The target is a coil containing protein from an unclassified Caudoviricetes virus.

Target sequence: MTKHRHYDLIVAKAANMDLVVFIKLGDQWQVTGCHDNQVINIASHYDYFLCLHQHKEACLHWLKGGEIECLEGGTWLPFRRSHEWKKEAAVMNPTTKIRIKPKKEKRWIAYNRTTGSTYGTFDTKEVCEGYHPEHQHIEIEAEV

Starting antibody Fv, with each chain numbered sequentially: VH: QVQLQESGAELVRPGASVKLSCKASGYTSKHADMNWVKQRPGQGLEWIGNIETDTGYINYNQKFKDKATLTVDKSSNTAYIQLSSPTSEDSAVYYCTRSEKEYHYWGQGTTLTVSA VL: DIQLTQSPALMSASPGEKVTMTCSASSSVLFVYWYQQKPRSSPKPWIYLTSKLNSGVPARFSGSGSGTSYSLTISSMEAEDAATYYCQQESASSVTFGGGTKLELK

A model of the two together, with the target as the first chain:
């Protein structure tokens, strides 16, 4: 007995109508949202992907070719999967922690050795020195 | 470019089963639906059903479930519709179509005439 | 099943007139597709994904809409635009066509 190509997708959506549905059109992924009273419009000749609503933004970023990370054992690791949806996908699990990969850049802080206060961040040592010429200037790697 | 070549016009007697064919070429996706659409003279378009080319999964319009049988031969990329017990109401042009992603392709149509 | 109702069933327009025809769905759909059909010819794909023109379709055509309400517009009627236009939607288990709008040259 043959099944619809998207049988698992259709079953998952029917079981949770809050799932976000993505469709690939012209080699680009987009959200298929319409009105709040959505019907299941999944035809076999399209490619689709589903995720929990909590994962919508990270999942869309990733489907569009962006980098995301998944928290595993206390460490953020690159999320490396094909764009082929499976019902066991991490984005179908509410306990999964995913995020858009943060951009990291070199930044500068000023440190007051007398008070212990820190000031910053600044884009360059020169800017940091300009605002806080009498403090210690320390290069750091900061998320932006 | 996707092209669909349908079989030639048919003239049949009532009750003589008929099988129409539609050969696809130039397609780029194995995940496609082959549809059949009926149009009587001066009338609108009526969807009969479709078949997924990869899996063989079939959807029928309920109106045609006892009239039409859809099959596909994956090795020759040919879809078929068989009409059982034709009557004059089955006289129409039958189009095959192929749905691939956001695109729909149409054959030239096959005229079926069921004479008394 | 989702029903598509096209209005009007028959209309005419003089060269240069703006033409608008509608396609209403009985429940919300994601896209509609439009086909142009001339006598003794197969339907031609005309507009896909509600608003995108198929190759070779003149820029005077446009499609719009969302949810249950969709339209096809010709900004300035030309004689070659006289045809019957059909809208279509698709779901997991069925494909539905509207009843058609016949557009005649006045």
């Amino acid at each position: 007995m043959t099944k619809h190509r998207h049988y698992d997708l259709i079953v998952a959506k029917a079981a949770n109508m809050d799932l976000v549905v993505f469709i690939k059109l012209g080699d680009q992924w987009q959200v298929t949202g319409c009105h709040d009273n959505q019907v299941i419009n999944i035809a076999s000749h399209y490619d689709y992907f589903l995720c929990l609503h909590q994962h919508k933004e990270a999942c869309l970023h990733w489907l569009k070719g962006g980098e995301i990370e998944c928290l595993e054992g206390g460490t953020w690791l690159p999320f490396r999967r094909s764009h082929e949806w499976k019902k066991e996908a991490a984005v179908m699990n509410p306990t999964t922690k995913i995020r858009i990969k943060p951009k990291k850049e070199k930044r500068w802080i000023a440190y007051n050795r007398t008070t212990g206060s820190t000031y910053g961040t600044f884009d360059t040592k020169e800017v940091c020195e300009g605002y806080h010429p009498e403090h210690q200037h320390i290069e750091i790697e900061a998320e932006v | 470019q996707v092209q669909l070549q349908e079989s030639g016009a048919e003239l049949v007697r009532p009750g003589a089963s008929v099988k129409l064919s539609c050969k696809a070429s130039g397609y780029t996706s194995k995940h496609a639906d082959m549809n059949w659409v009926k149009q009587r003279p001066g009338q609108g378009l009526e969807w009969i059903g479709n078949i997924e080319t990869d899996t063989g999964y079939i959807n029928y319009n309920q109106k045609f479930k006892d009239k039409a049988t859809l099959t596909v031969d994956k090795s020759s990329n040919t879809a078929y519709i068989q009409l059982s017990s034709p009557t004059s109401e089955d006289s129409a042009v039958y189009y095959c179509t192929r749905s691939e992603k956001e695109y729909h392709y149409w054959g030239q149509g096959t005229t079926l005439t069921v004479s008394a | 099943d989702i029903q598509l109702t096209q209005s009007p069933a028959l209309m005419s327009a003089s060269p240069g007139e703006k033409v608008t025809m509608t396609c209403s769905a009985s429940s919300s759909v994601l896209f509609v597709y439009w086909y142009q059909q001339k006598p003794r010819s197969s339907p031609k794909p005309w507009i896909y994904l509600t608003s995108k023109l198929n190759s070779g379709v003149p820029a005077r055509f446009s499609g719009s809409g969302s949810g249950t309400s969709y339209s096809l517009t010709i900004s300035s009627m030309e004689a070659e635009d006289a045809a019957t236009y059909y809208c279509q939607q698709e779901s997991a288990s069925s494909v539905t066509f509207g009843g058609g709008t016949k557009l005649e040259l006045k």

All structures and binding changes described here are computed predictions, not experimental observations.

What happens when the starting design, our first baseline, takes VH E52L in CDR-H2 and VH E102F in CDR-H3? Predicted binding is greatly reduced, and the variant cannot be placed reliably on the target. In the baseline, VH E52 hydrogen-bonds to the backbone of target R5, and VH E102 to that of target G26. Leucine and phenylalanine side chains cannot form these bonds, which may explain the loss, though either change could be responsible.

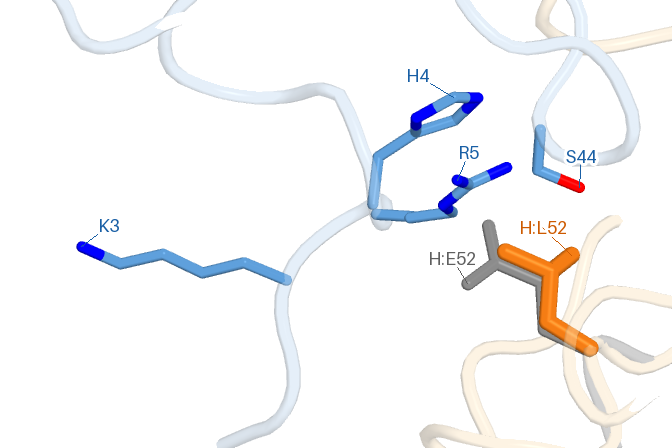
VH E52L, overlaid on the baseline pose near target K3, H4, R5 and S44, with the old side chain gray, the new one orange and the target blue. Here and below, any dashes link polar atoms that lie close in one sampled model; only those that persist from model to model count as bonds in the text.

How do VH H31Y in CDR-H1 and VH T55S in CDR-H2 fare? Predicted binding is essentially unchanged, so the baseline stays. Tyrosine rests against target R5 as histidine did, and serine, like threonine, only grazes target T2 and K3. VH E52 loses its bond to the R5 backbone at no evident net cost.

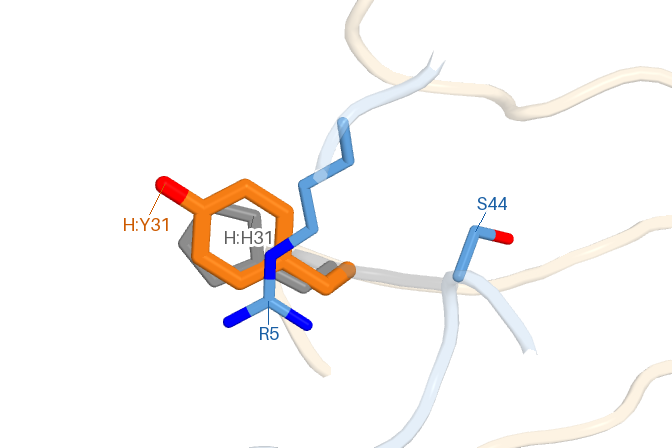
VH H31Y beside target R5 and S44.

What about VH E100T in CDR-H3 with VL E90F in CDR-L3? The variant is predicted to bind far more weakly and has no dependable pose. VH E100 only brushes target H45, whereas VL E90 hydrogen-bonds to both H45 and Y46. Replacing that carboxylate with a nonpolar ring is a plausible cause, but the VH change may also contribute.

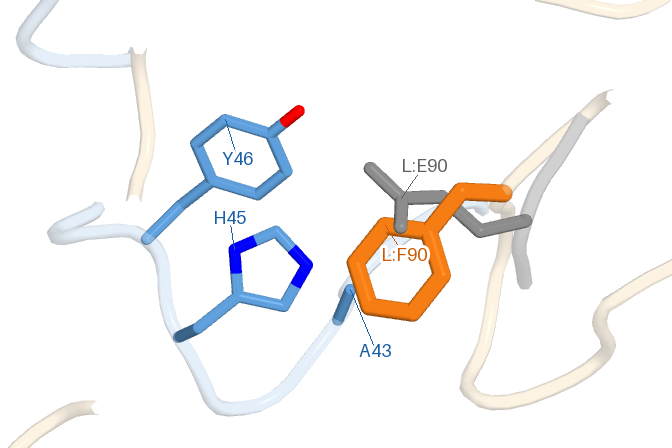
VL E90F, overlaid on the baseline pose near target A43, H45 and Y46.

What follows from VH G56N in CDR-H2 together with VH E100P? A large predicted loss, again with an uncertain pose. The original residues make only glancing contact, with target T2 and H45 respectively, so contacts do not explain it. Removing a glycine or adding a proline restricts the backbone and might distort either loop.

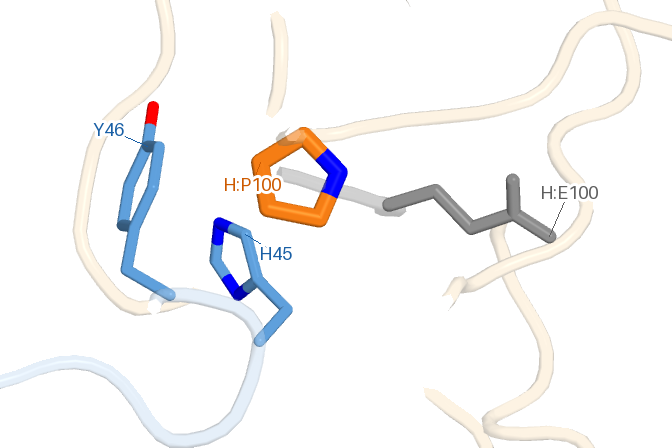
VH E100P near target H45 and Y46.

What does VL E90D do on its own? The modelled interaction gets much stronger, and this variant becomes the baseline. Aspartate keeps the hydrogen bonds to target H45 and Y46 and now nestles against both rings. Elsewhere, VH D33 gains a bond to H45, and VL S28 and S91 meet target H35 and N41, although the backbones of VH K101 and VL A92 each give up a bond. The shorter acid probably lets the surrounding loops fit more closely.

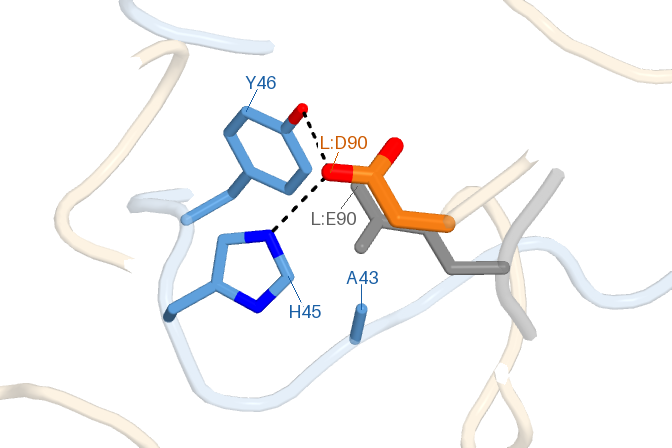
VL E90D with target A43, H45 and Y46.

What comes of adding VL S28Y in CDR-L1 and VL A92R in CDR-L3? The variant is predicted to bind more tightly, and both changes are carried forward. Tyrosine keeps serine's contact with target H35 and its backbone bond to N41, while also reaching V39. Alanine only skimmed target I40 to A43, but arginine lies along N41 and hydrogen-bonds to it. The longer side chains seem to use surface that the small ones left uncovered, though their shares cannot be separated.

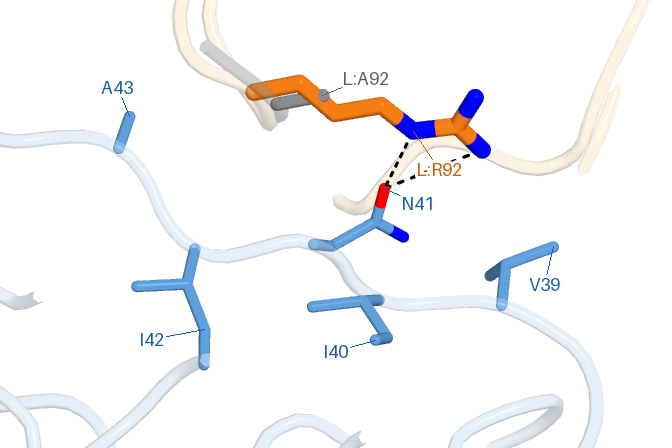
VL A92R beside target V39, I40, N41, I42 and A43.

How does the design respond to VL V29S in CDR-L1? Predicted binding falls sharply, and no trustworthy pose emerges. Valine hardly meets target N41, so lost contact is an unlikely explanation. This position often points inward in antibodies, and a small polar serine may fail to support the loop.

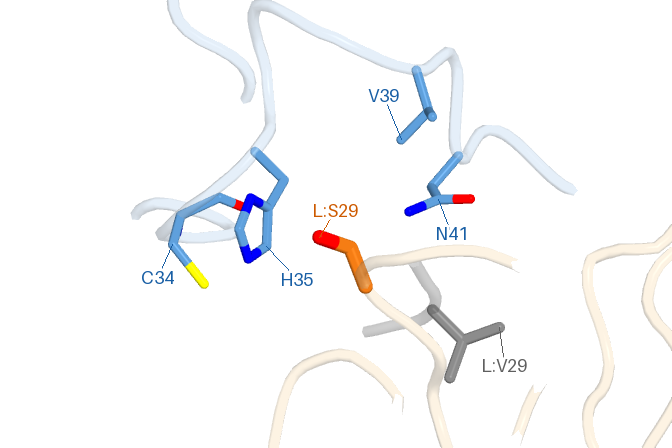
VL V29S, overlaid on the baseline pose near target C34, H35, V39 and N41.

What if VL Y28S is paired with VL S91N in CDR-L3? This variant is predicted to bind much worse, and it sits differently on the target. VL position 28 loses all steady contact, while position 91 loses its backbone bond to target I42 and retains only a faint touch on N41. VH D33 and E52 also lose bonds to target S44 and R5, and new VH contacts with H45 and Y46 evidently do not compensate. Both changes are dropped.

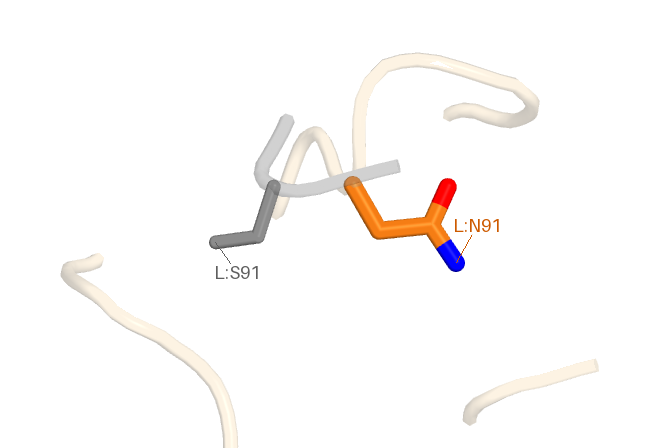
VL S91N, with the baseline binder overlaid on the new pose and no target residue near enough to draw.

Where do VH D33S in CDR-H1 and VH T55N lead? Predicted binding is improved, making this the baseline. Serine keeps the hydrogen bond to target S44 but gives up aspartate's contacts with H45. Asparagine settles against target T2 and bonds to the K3 backbone, which threonine only approached, and VH K101 gains a bond to the target G26 backbone. An amide suits exposed backbone, but the gain belongs to the pair.

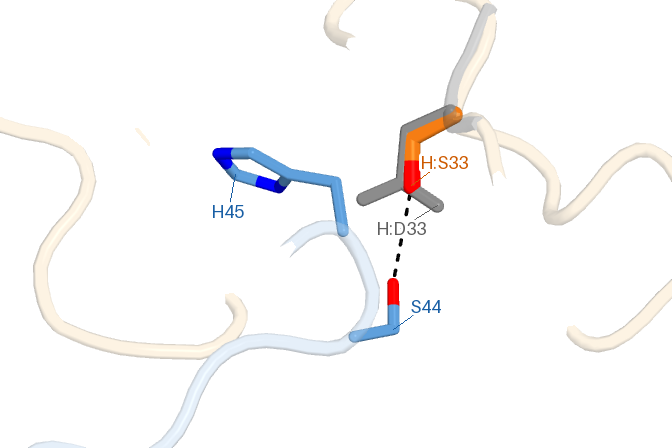
VH D33S with target S44 and H45.

What is the effect of restoring the original residues with VL Y28S and VL R92A? The modelled interaction gets weaker, so the baseline stands. Serine preserves the backbone bond to target N41 but loses tyrosine's contact with H35 and V39. Alanine gives up arginine's hold on V39 and N41. This supports the idea that covering that loop is useful.

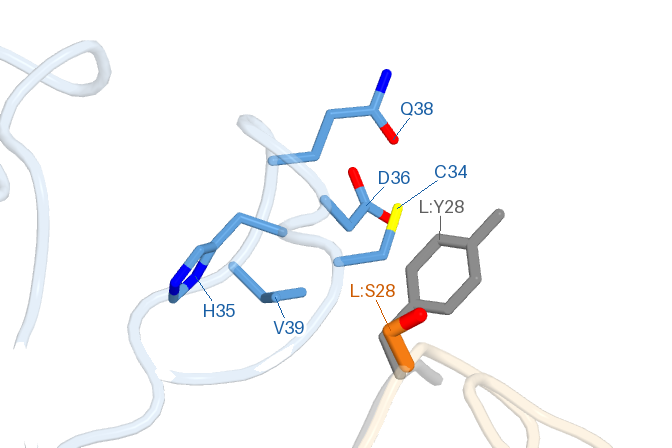
VL Y28S near target C34, H35, D36, Q38 and V39.

How does VH N55M combine with VL R92G? The result is a large predicted loss. Methionine cannot reproduce asparagine's bond to the target K3 backbone, and glycine has no side chain to engage V39 or N41. VH E52 also lets go of target R5, and VH S33 switches its bond from target S44 to H45. Weakening separate parts of the interface at once may account for the size of the drop.

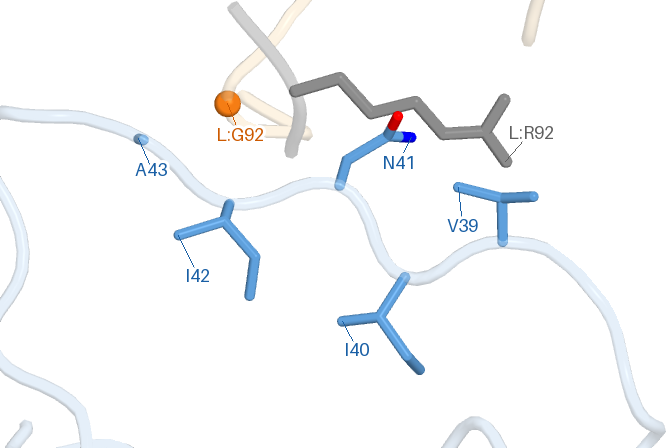
VL R92G near target V39, I40, N41, I42 and A43.

What do VH G56Q and VL F31I, in CDR-L1, bring? The variant is predicted to bind more weakly. Isoleucine still meets target L25 and Y46 but misses I23, suggesting that phenylalanine covers this hydrophobic patch better. Glutamine adds no firm contact, and neighbouring VH N55 loses its hold on target T2 and K3. Either change could carry the cost, and neither is kept.

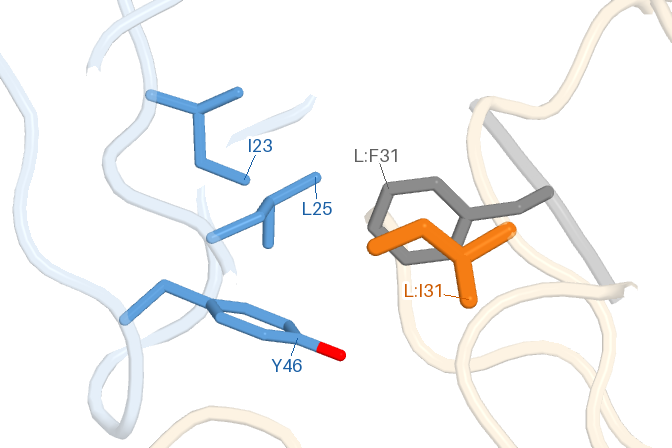
VL F31I with target I23, L25 and Y46.

And VL S91W alone? Predicted binding is reduced. Tryptophan reaches target T32 and still lies against N41, but the backbone bond to I42 disappears, as do the contacts of VL Y28 with V39 and N41. Asparagine also lost the I42 bond, so a small residue probably lets this backbone approach the target best.

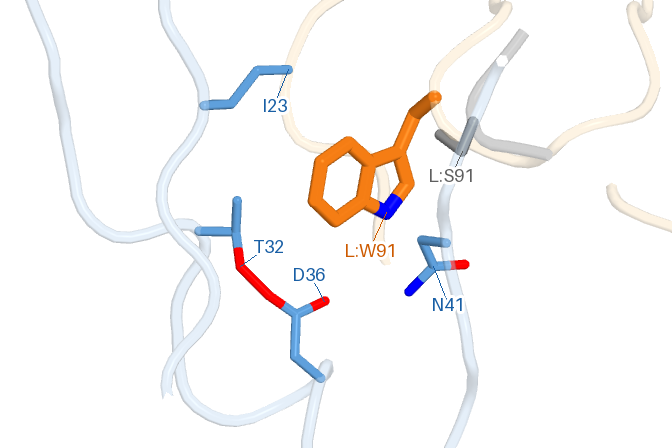
VL S91W among target I23, T32, D36 and N41.

What happens with VH S99T in CDR-H3 and VL Y28V? The pair is predicted to bind worse, and the baseline is retained. Threonine still touches target H45, and valine keeps tyrosine's partners, H35, V39 and N41, so these contacts give no clear reason. VH E52 separates from target R5, which may contribute, although losing its bond there was tolerated earlier.

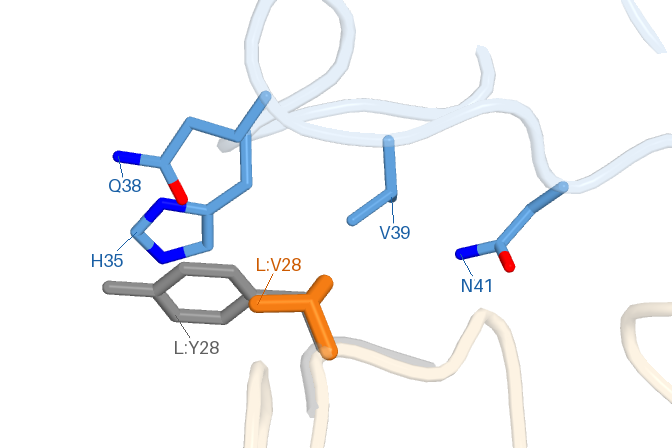
VL Y28V with target H35, Q38, V39 and N41.

What if VL D90E and VL R92A return those positions to their starting residues? Predicted binding is reduced. Glutamate still bonds to target H45 and Y46 but fits less snugly against H45. Alanine's backbone bonds to target H4 and I40, yet arginine's contacts with V39 and N41 are gone, and VL F31 leaves target L25. The result agrees with the earlier predicted gain from aspartate, without isolating either change.

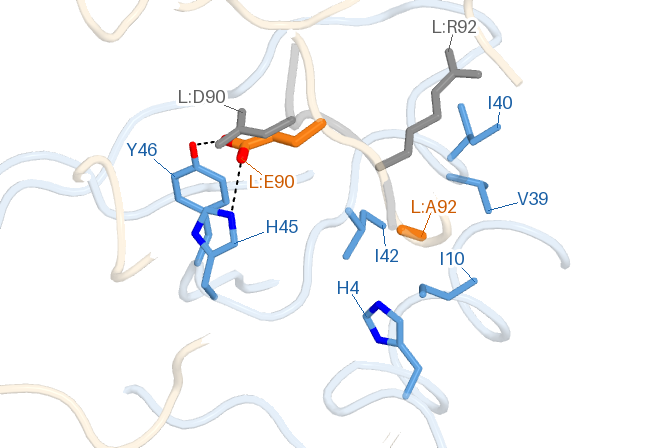
VL D90E and VL R92A with target H4, I10, V39, I40, I42, H45 and Y46.

The best design overall carries VH D33S and T55N with VL S28Y, E90D and A92R. It has a confidently modelled interface and is predicted to bind far better than the start.

Final design: VH: QVQLQESGAELVRPGASVKLSCKASGYTSKHASMNWVKQRPGQGLEWIGNIETDNGYINYNQKFKDKATLTVDKSSNTAYIQLSSPTSEDSAVYYCTRSEKEYHYWGQGTTLTVSA VL: DIQLTQSPALMSASPGEKVTMTCSASSYVLFVYWYQQKPRSSPKPWIYLTSKLNSGVPARFSGSGSGTSYSLTISSMEAEDAATYYCQQDSRSSVTFGGGTKLELK

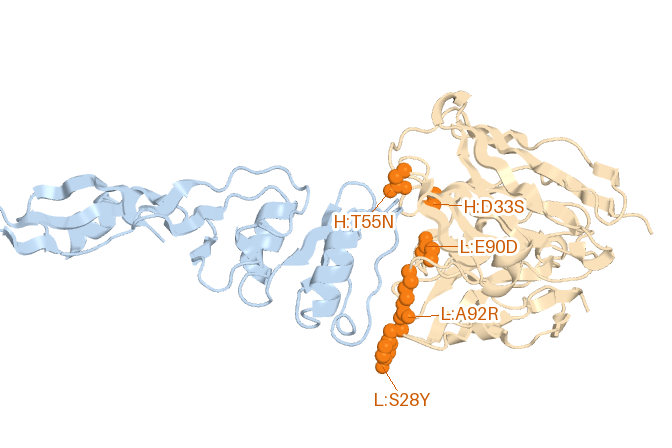
The final complex, with the target pale blue, the binder pale orange and side chains that differ from the start as orange spheres.

The predictions favor a short acid at VL 90 against target H45 and Y46, the best-supported single improvement. Around target H35 to I42, they favor tyrosine at VL 28 and arginine at VL 92 together, with a small serine at VL 91. The hydrophobic patch of target I23, L25 and Y46 appears to suit phenylalanine at VL 31. On the VH side, they favor hydrogen-bonding side chains: S33 for target S44, E52 and N55 for the backbone of R5 and K3, and E102 for that of G26. Much of this rests on paired changes.

The predictions argue against bulk at VL 91, shrinking VL 28 and 92 together, and putting nonpolar side chains in place of those that hydrogen-bond. They also favor keeping VL V29 and, less certainly, VH G56 and E100, which make little contact but may hold the binding loops in shape.